Biochemist: The target is a two-component system response regulator from Nocardioides, or possibly one domain of it: MPERPPAAAPVAVVIEDDPDVRDLIDIVLTQAGLTTVLAGNGFEGIDAVRAHAPLLTTLDVNMPGLDGFAVARRLRELSGTHVVMISAMAEDGDAAAGLQAGADDYLVKPFRPRDLRAKADALVADAAGLAARTPPGVLLPATLELNGLVLDTATGAVELDGRPVELGAHERTLLTTLLSTGRRVRGKADLVLSVRGDRPGPTVVDDDDRQGLDACVEALLHRLGDTGDRPRFVEAVGEVGYRCAEQR

The starting design is a 64-residue minibinder: MKEKVIQILLRKTGFSREEIERAFDAFIPYVPEEMRHDSPDPVDFVAETVEYFVMIARRLAALQ

Where do they meet?

Structural biologist: All the structures and binding outcomes here are computed; none is measured. The target offers a hydrophobic patch of Leu24, Ile27, Val28 and Pro113. It is flanked by acidic Asp18, Asp20, Asp23 and Asp26, and by a stretch carrying Pro110, Phe111, Arg112 and Arg114. The binder covers this mainly with its third helix. The starting design is our baseline until a mutant beats it.

Biochemist: Is Y52A/M55E/I56L a stronger binder than the baseline?

Structural biologist: No, it is predicted to be far weaker. In the baseline, Tyr52 lies across the target's hydrophobic patch and hydrogen-bonds to its Gln31, while Met55 meets target Ile27 and Ile56 meets target Asp23, Leu24 and Ile27. The mutant cannot be placed reliably. Lost hydrophobic cover is a plausible cause, but the substitutions' effects are entangled.

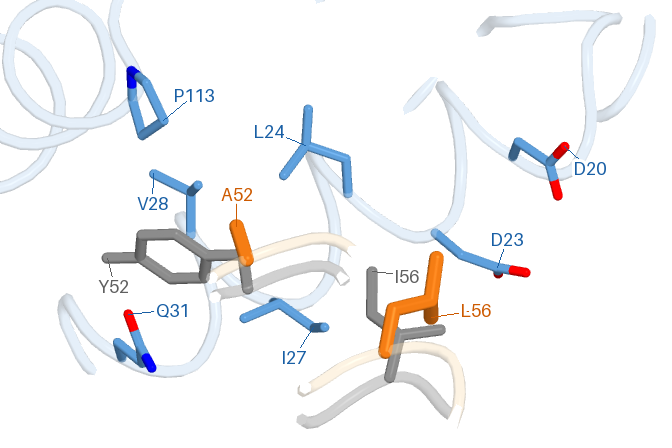
I56L and Y52A by target Leu24, Ile27, Val28 and Pro113, with old side chains gray, new ones orange and target residues blue. Here and below, any dashes link polar atoms that lie close in one sampled model; some don't hold up in repeat predictions, and the text doesn't count them.

Biochemist: Does F27Y retain, exceed or fall short of the baseline's binding?

Structural biologist: It falls far short in the prediction. The binder's Phe27, in the second helix, has no consistent contact with the target, yet adding a hydroxyl leaves the binding mode uncertain. The contacts don't explain this.

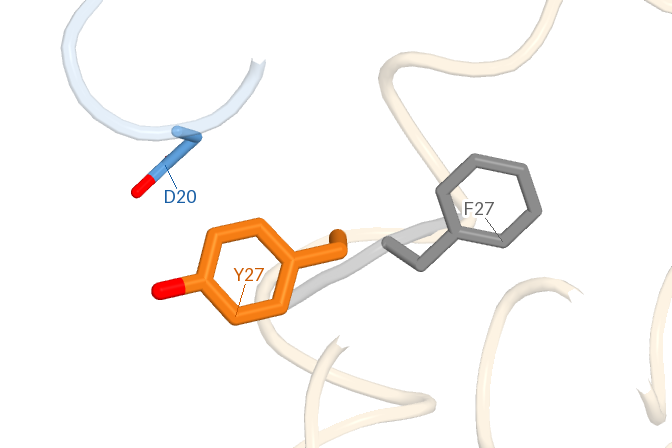
F27Y laid onto the baseline's pose, near target Asp20.

Biochemist: Where does D41E land relative to the baseline?

Structural biologist: Above it in predicted binding. Asp41, in the binder's third helix, makes a backbone hydrogen bond with target Arg112, whereas Glu41 forms a salt bridge with it. The extra methylene probably brings the carboxylate within reach. D41E joins the baseline.

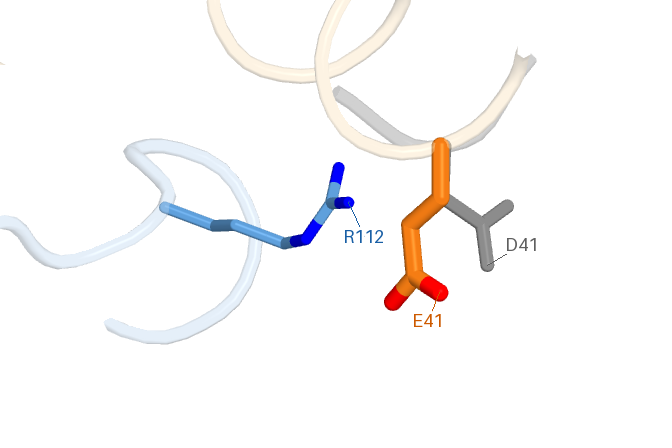
D41E beside target Arg112.

Biochemist: What's the effect of F45L on binding?

Structural biologist: Strongly negative, as modelled. The binder's Phe45 rests against target Pro110, Phe111 and Arg112, and with leucine no dependable complex emerges. A branched side chain may fit this loop less well than a flat ring.

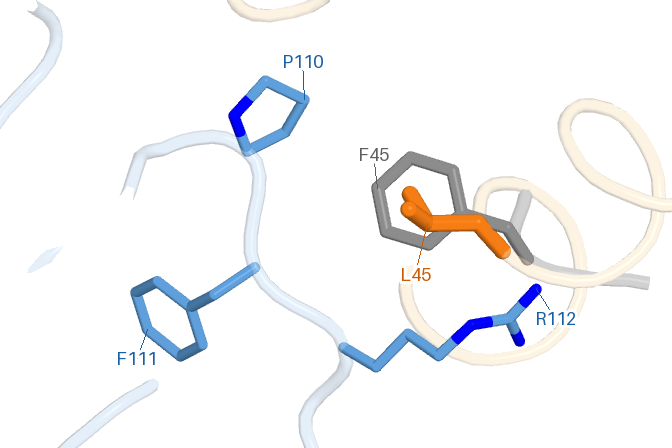
F45L beside target Pro110, Phe111 and Arg112.

Biochemist: Does E48S/Y52L/I56L outperform the baseline?

Structural biologist: No, it is predicted to underperform badly. The binder's Glu48 pairs with target Arg112 and Arg114 and hydrogen-bonds to the latter's backbone. Serine lacks that charge and reach, while the leucines reshape the surface facing the hydrophobic patch. The mutant has no clear placement, and I can't divide the blame.

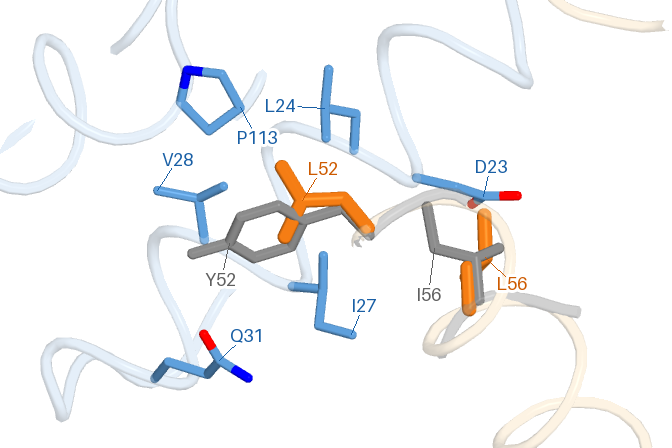
Y52L and I56L laid onto the baseline's pose, by target Asp23, Leu24, Ile27 and Pro113.

Biochemist: Is Y52A alone a stronger binder than the baseline?

Structural biologist: No, it is expected to be much weaker. A methyl group can hardly replace a ring spanning target Leu24, Ile27, Val28 and Pro113, or a hydroxyl bonding to target Gln31. Removing this tyrosine is enough to make the complex uncertain, which suggests it is an anchor.

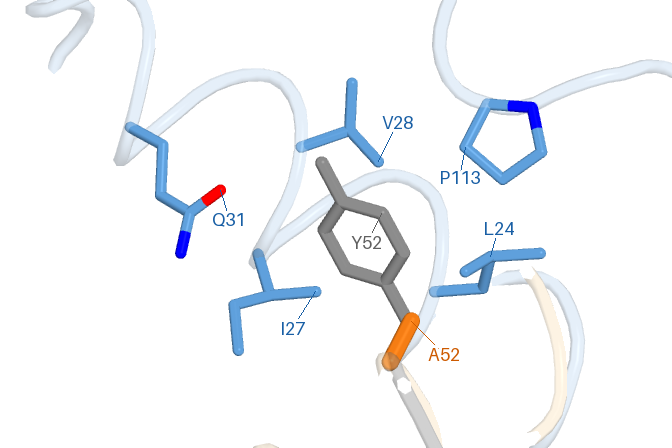
Y52A laid onto the baseline's pose, by target Leu24, Ile27, Val28, Gln31 and Pro113.

Biochemist: Does E48K/M55Q/R59E match, exceed or fall short of the baseline?

Structural biologist: Its computed binding falls far short. The binder's Met55 only grazes the target here, but its Glu48 pairs with the target's arginines and its Arg59 with target Asp26. Reversing both charges would set like against like. That may be why no convincing complex forms, though neither reversal is isolated.

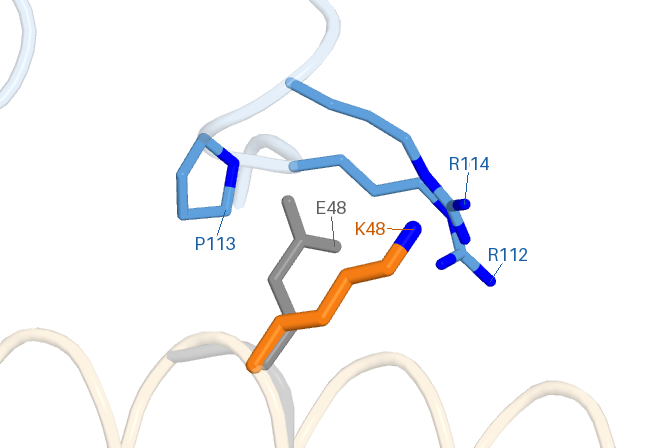
E48K laid onto the baseline's pose, by target Arg112, Pro113 and Arg114.

Biochemist: Where does L60R land?

Structural biologist: Far above the baseline in predicted binding. Leu60, late in the binder's third helix, just brushes target Asp23. Arginine forms salt bridges with target Asp20 and Asp23 and hydrogen-bonds to the backbone of target Pro19. The binder's neighbouring Arg59 also gains a salt bridge to Asp23 and contact with target Ile27. A long, positive side chain seems well matched to this acidic edge, and L60R is carried forward.

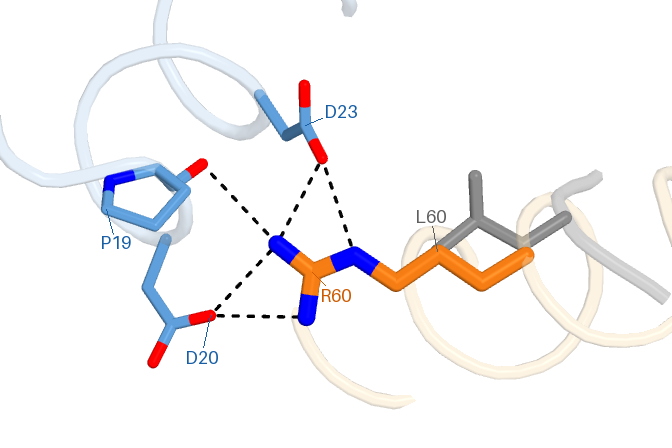
L60R beside target Pro19, Asp20 and Asp23.

Biochemist: What effect does Y30M/P32F/M55W have?

Structural biologist: A large negative one, by prediction. Tyr30, in the binder's second helix, hydrogen-bonds to target Asp18 and leans on target Val21, while Pro32, in a binder loop, meets target Pro110. Neither replacement holds a lasting contact, and Trp55 merely skims target Ile27. The binder's Phe27 picks up target Asp20, but its Glu48 loses target Arg112 and its Thr49 loses target Pro113. The interface appears to shift, with no single cause separable.

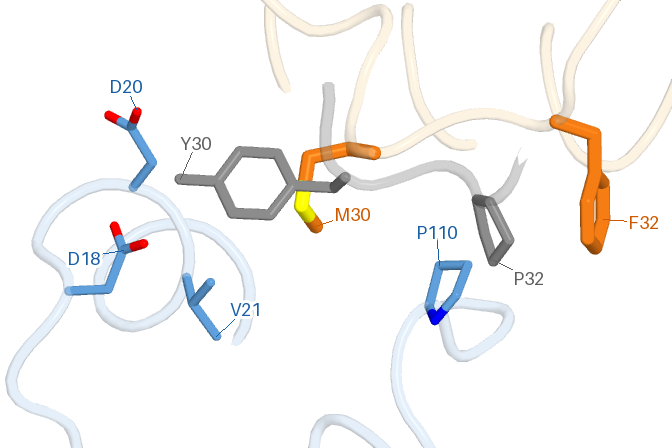
Y30M and P32F by target Asp18, Asp20, Val21 and Pro110.

Biochemist: Does L63N outperform the baseline?

Structural biologist: No, they are predicted to perform about alike. Position 63 is near the binder's C-terminus, and neither leucine nor asparagine engages the target steadily, so its polarity probably matters little. The baseline stays.

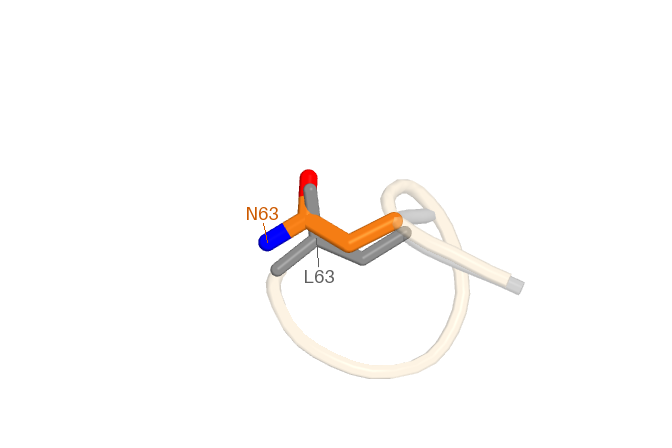
L63N, with no target residue close enough to draw.

Biochemist: Is Y30E a stronger binder?

Structural biologist: No, far weaker as modelled. Glutamate gives up the tyrosine's hold on target Asp18 and Val21 and only brushes target Pro110. The binder's Thr49 also leaves target Pro113, although its Tyr52 gains packing against target Gln31. Losing the ring likely hurts, and the nearby aspartates may repel the new charge.

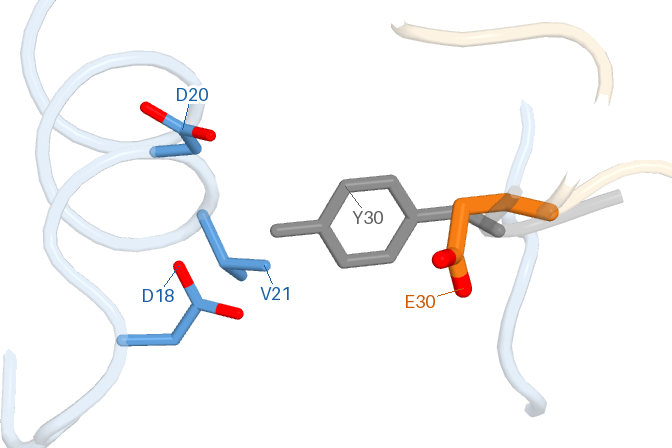
Y30E beside target Asp18, Asp20 and Val21.

Biochemist: Does I56Y retain the baseline's binding, exceed it or fall short?

Structural biologist: It is computed to fall short by a wide margin. The binder's Ile56 nestles against target Asp23, Leu24 and Ile27, while the tyrosine mutant finds no trustworthy arrangement. The ring may be too bulky for that space between helices.

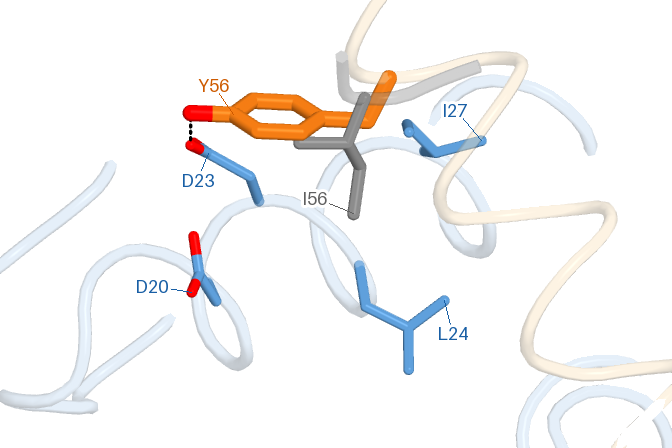
I56Y beside target Asp20, Asp23, Leu24 and Ile27.

Biochemist: Where does F27Y/F45H/L63N land relative to the baseline?

Structural biologist: Above it in the prediction, so all three substitutions are kept. Like phenylalanine, the binder's His45 sits against target Pro110 and Arg112, but it also hydrogen-bonds to the backbone of target Pro110 and Phe111. Elsewhere on the binder, Tyr27 grazes target Pro110, Thr49 gains contact with target Leu24, and Asn63 remains unengaged.

A flat ring with polar nitrogens is an appealing explanation, but F45H never appears alone, so it can't take the credit. F27Y by itself is very damaging in the starting design, so its effect seems to depend on the surrounding sequence.

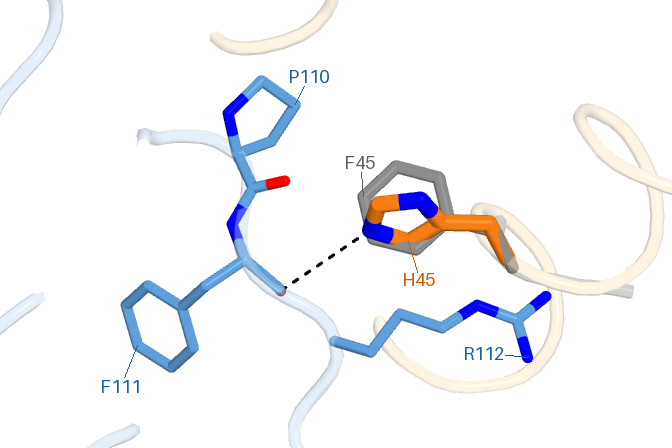
F45H beside target Pro110, Phe111 and Arg112.

Biochemist: What's the effect of I56R?

Structural biologist: Sharply negative for predicted binding. Arg56 keeps contact with target Asp23 and Ile27 and adds a salt bridge to target Asp20. However, it loses isoleucine's packing against target Leu24, and the binder's Arg60 loses its hydrogen bond to target Pro19. The new ion pair apparently cannot repay lost hydrophobic contact and a disturbed neighbour.

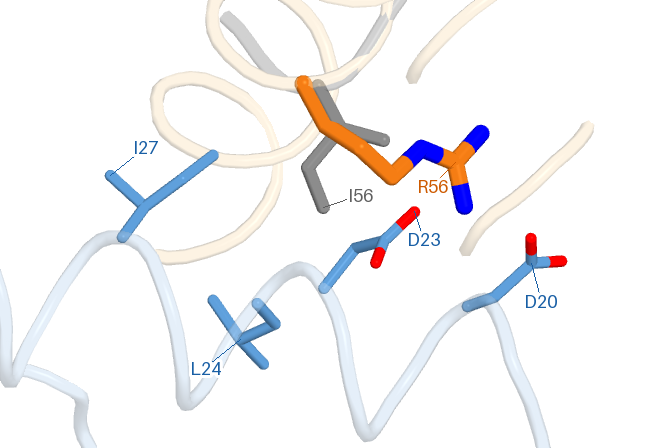
I56R beside target Asp20, Asp23, Leu24 and Ile27.

Biochemist: Does R60Y outperform the baseline?

Structural biologist: No, it is expected to underperform. Tyrosine touches and hydrogen-bonds to target Asp23, but arginine's salt bridges and its bond to target Pro19 disappear. The binder's Arg59 also lets go of target Asp23 and Ile27. Its Glu41 regains the salt bridge to target Arg112, and its Phe53 meets target Leu24, but these seem not to offset the missing positive charge.

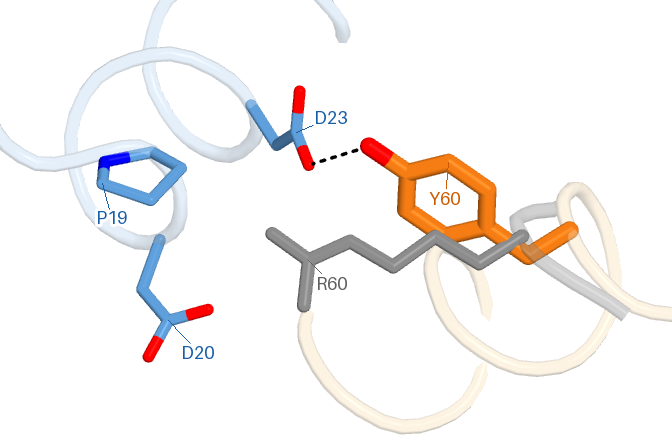
R60Y beside target Pro19, Asp20 and Asp23.

Biochemist: Is Y52R a stronger binder than the baseline?

Structural biologist: No, it is predicted to be far weaker. Tyrosine covers the hydrophobic patch and reaches target Gln31, whereas the arginine mutant cannot be positioned with confidence. Since alanine also fares badly, the site probably needs a broad, uncharged ring, and length alone won't do.

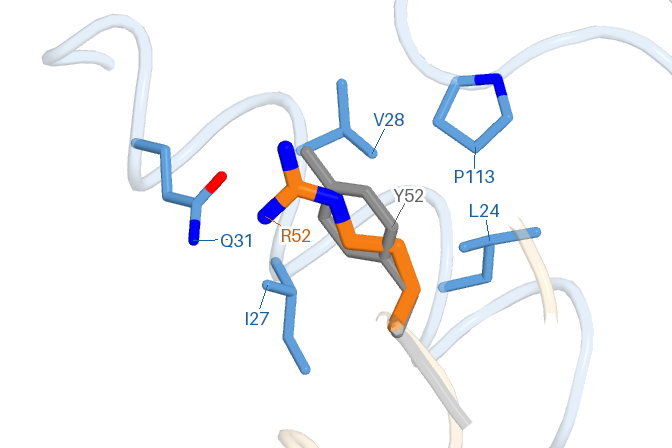
Y52R laid onto the baseline's pose, by target Leu24, Ile27, Val28, Gln31 and Pro113.

Biochemist: Which design ranks best overall?

Structural biologist: F27Y/D41E/F45H/L60R/L63N, which has a confidently modelled interface and is predicted to bind far better than the start: MKEKVIQILLRKTGFSREEIERAFDAYIPYVPEEMRHDSPEPVDHVAETVEYFVMIARRRAANQ

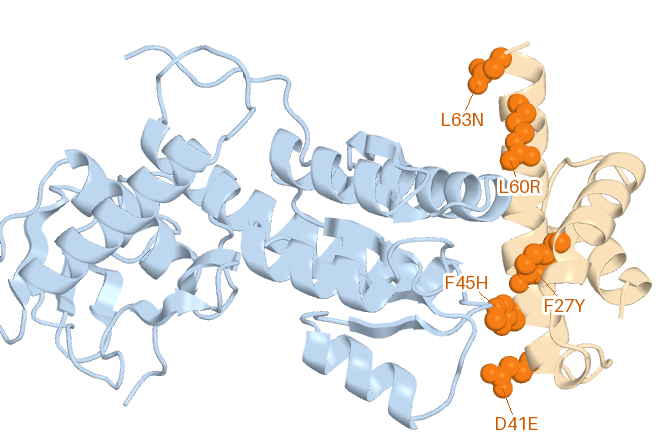
The final complex, with the target pale blue, the binder pale orange and side chains that differ from the start as orange spheres.

Biochemist: So what does this target want from a binder?

Structural biologist: The predictions favor a hydrophobic centre with matched charges on either side. In the centre, the binder's aromatic Tyr52 and compact Ile56 cover the patch around target Leu24 and Ile27, helped by its Thr49. Its Asp44 and Glu48 face target Arg112 and Arg114, while its Arg59 and Arg60 face target Asp20, Asp23 and Asp26. Glutamate is favored at binder position 41, though its salt bridge doesn't persist in the final model.

At the edges, they favor rings: tyrosine at binder position 30 against target Asp18 and Val21, and phenylalanine or, with its accompanying substitutions, histidine at 45 against the target's Pro110 loop. They disfavor alanine or arginine at binder position 52, bulk or charge at 56, leucine at 45, glutamate at 30, giving up the arginine at 60, and, judging from a combined mutant, reversed charges at 48 and 59.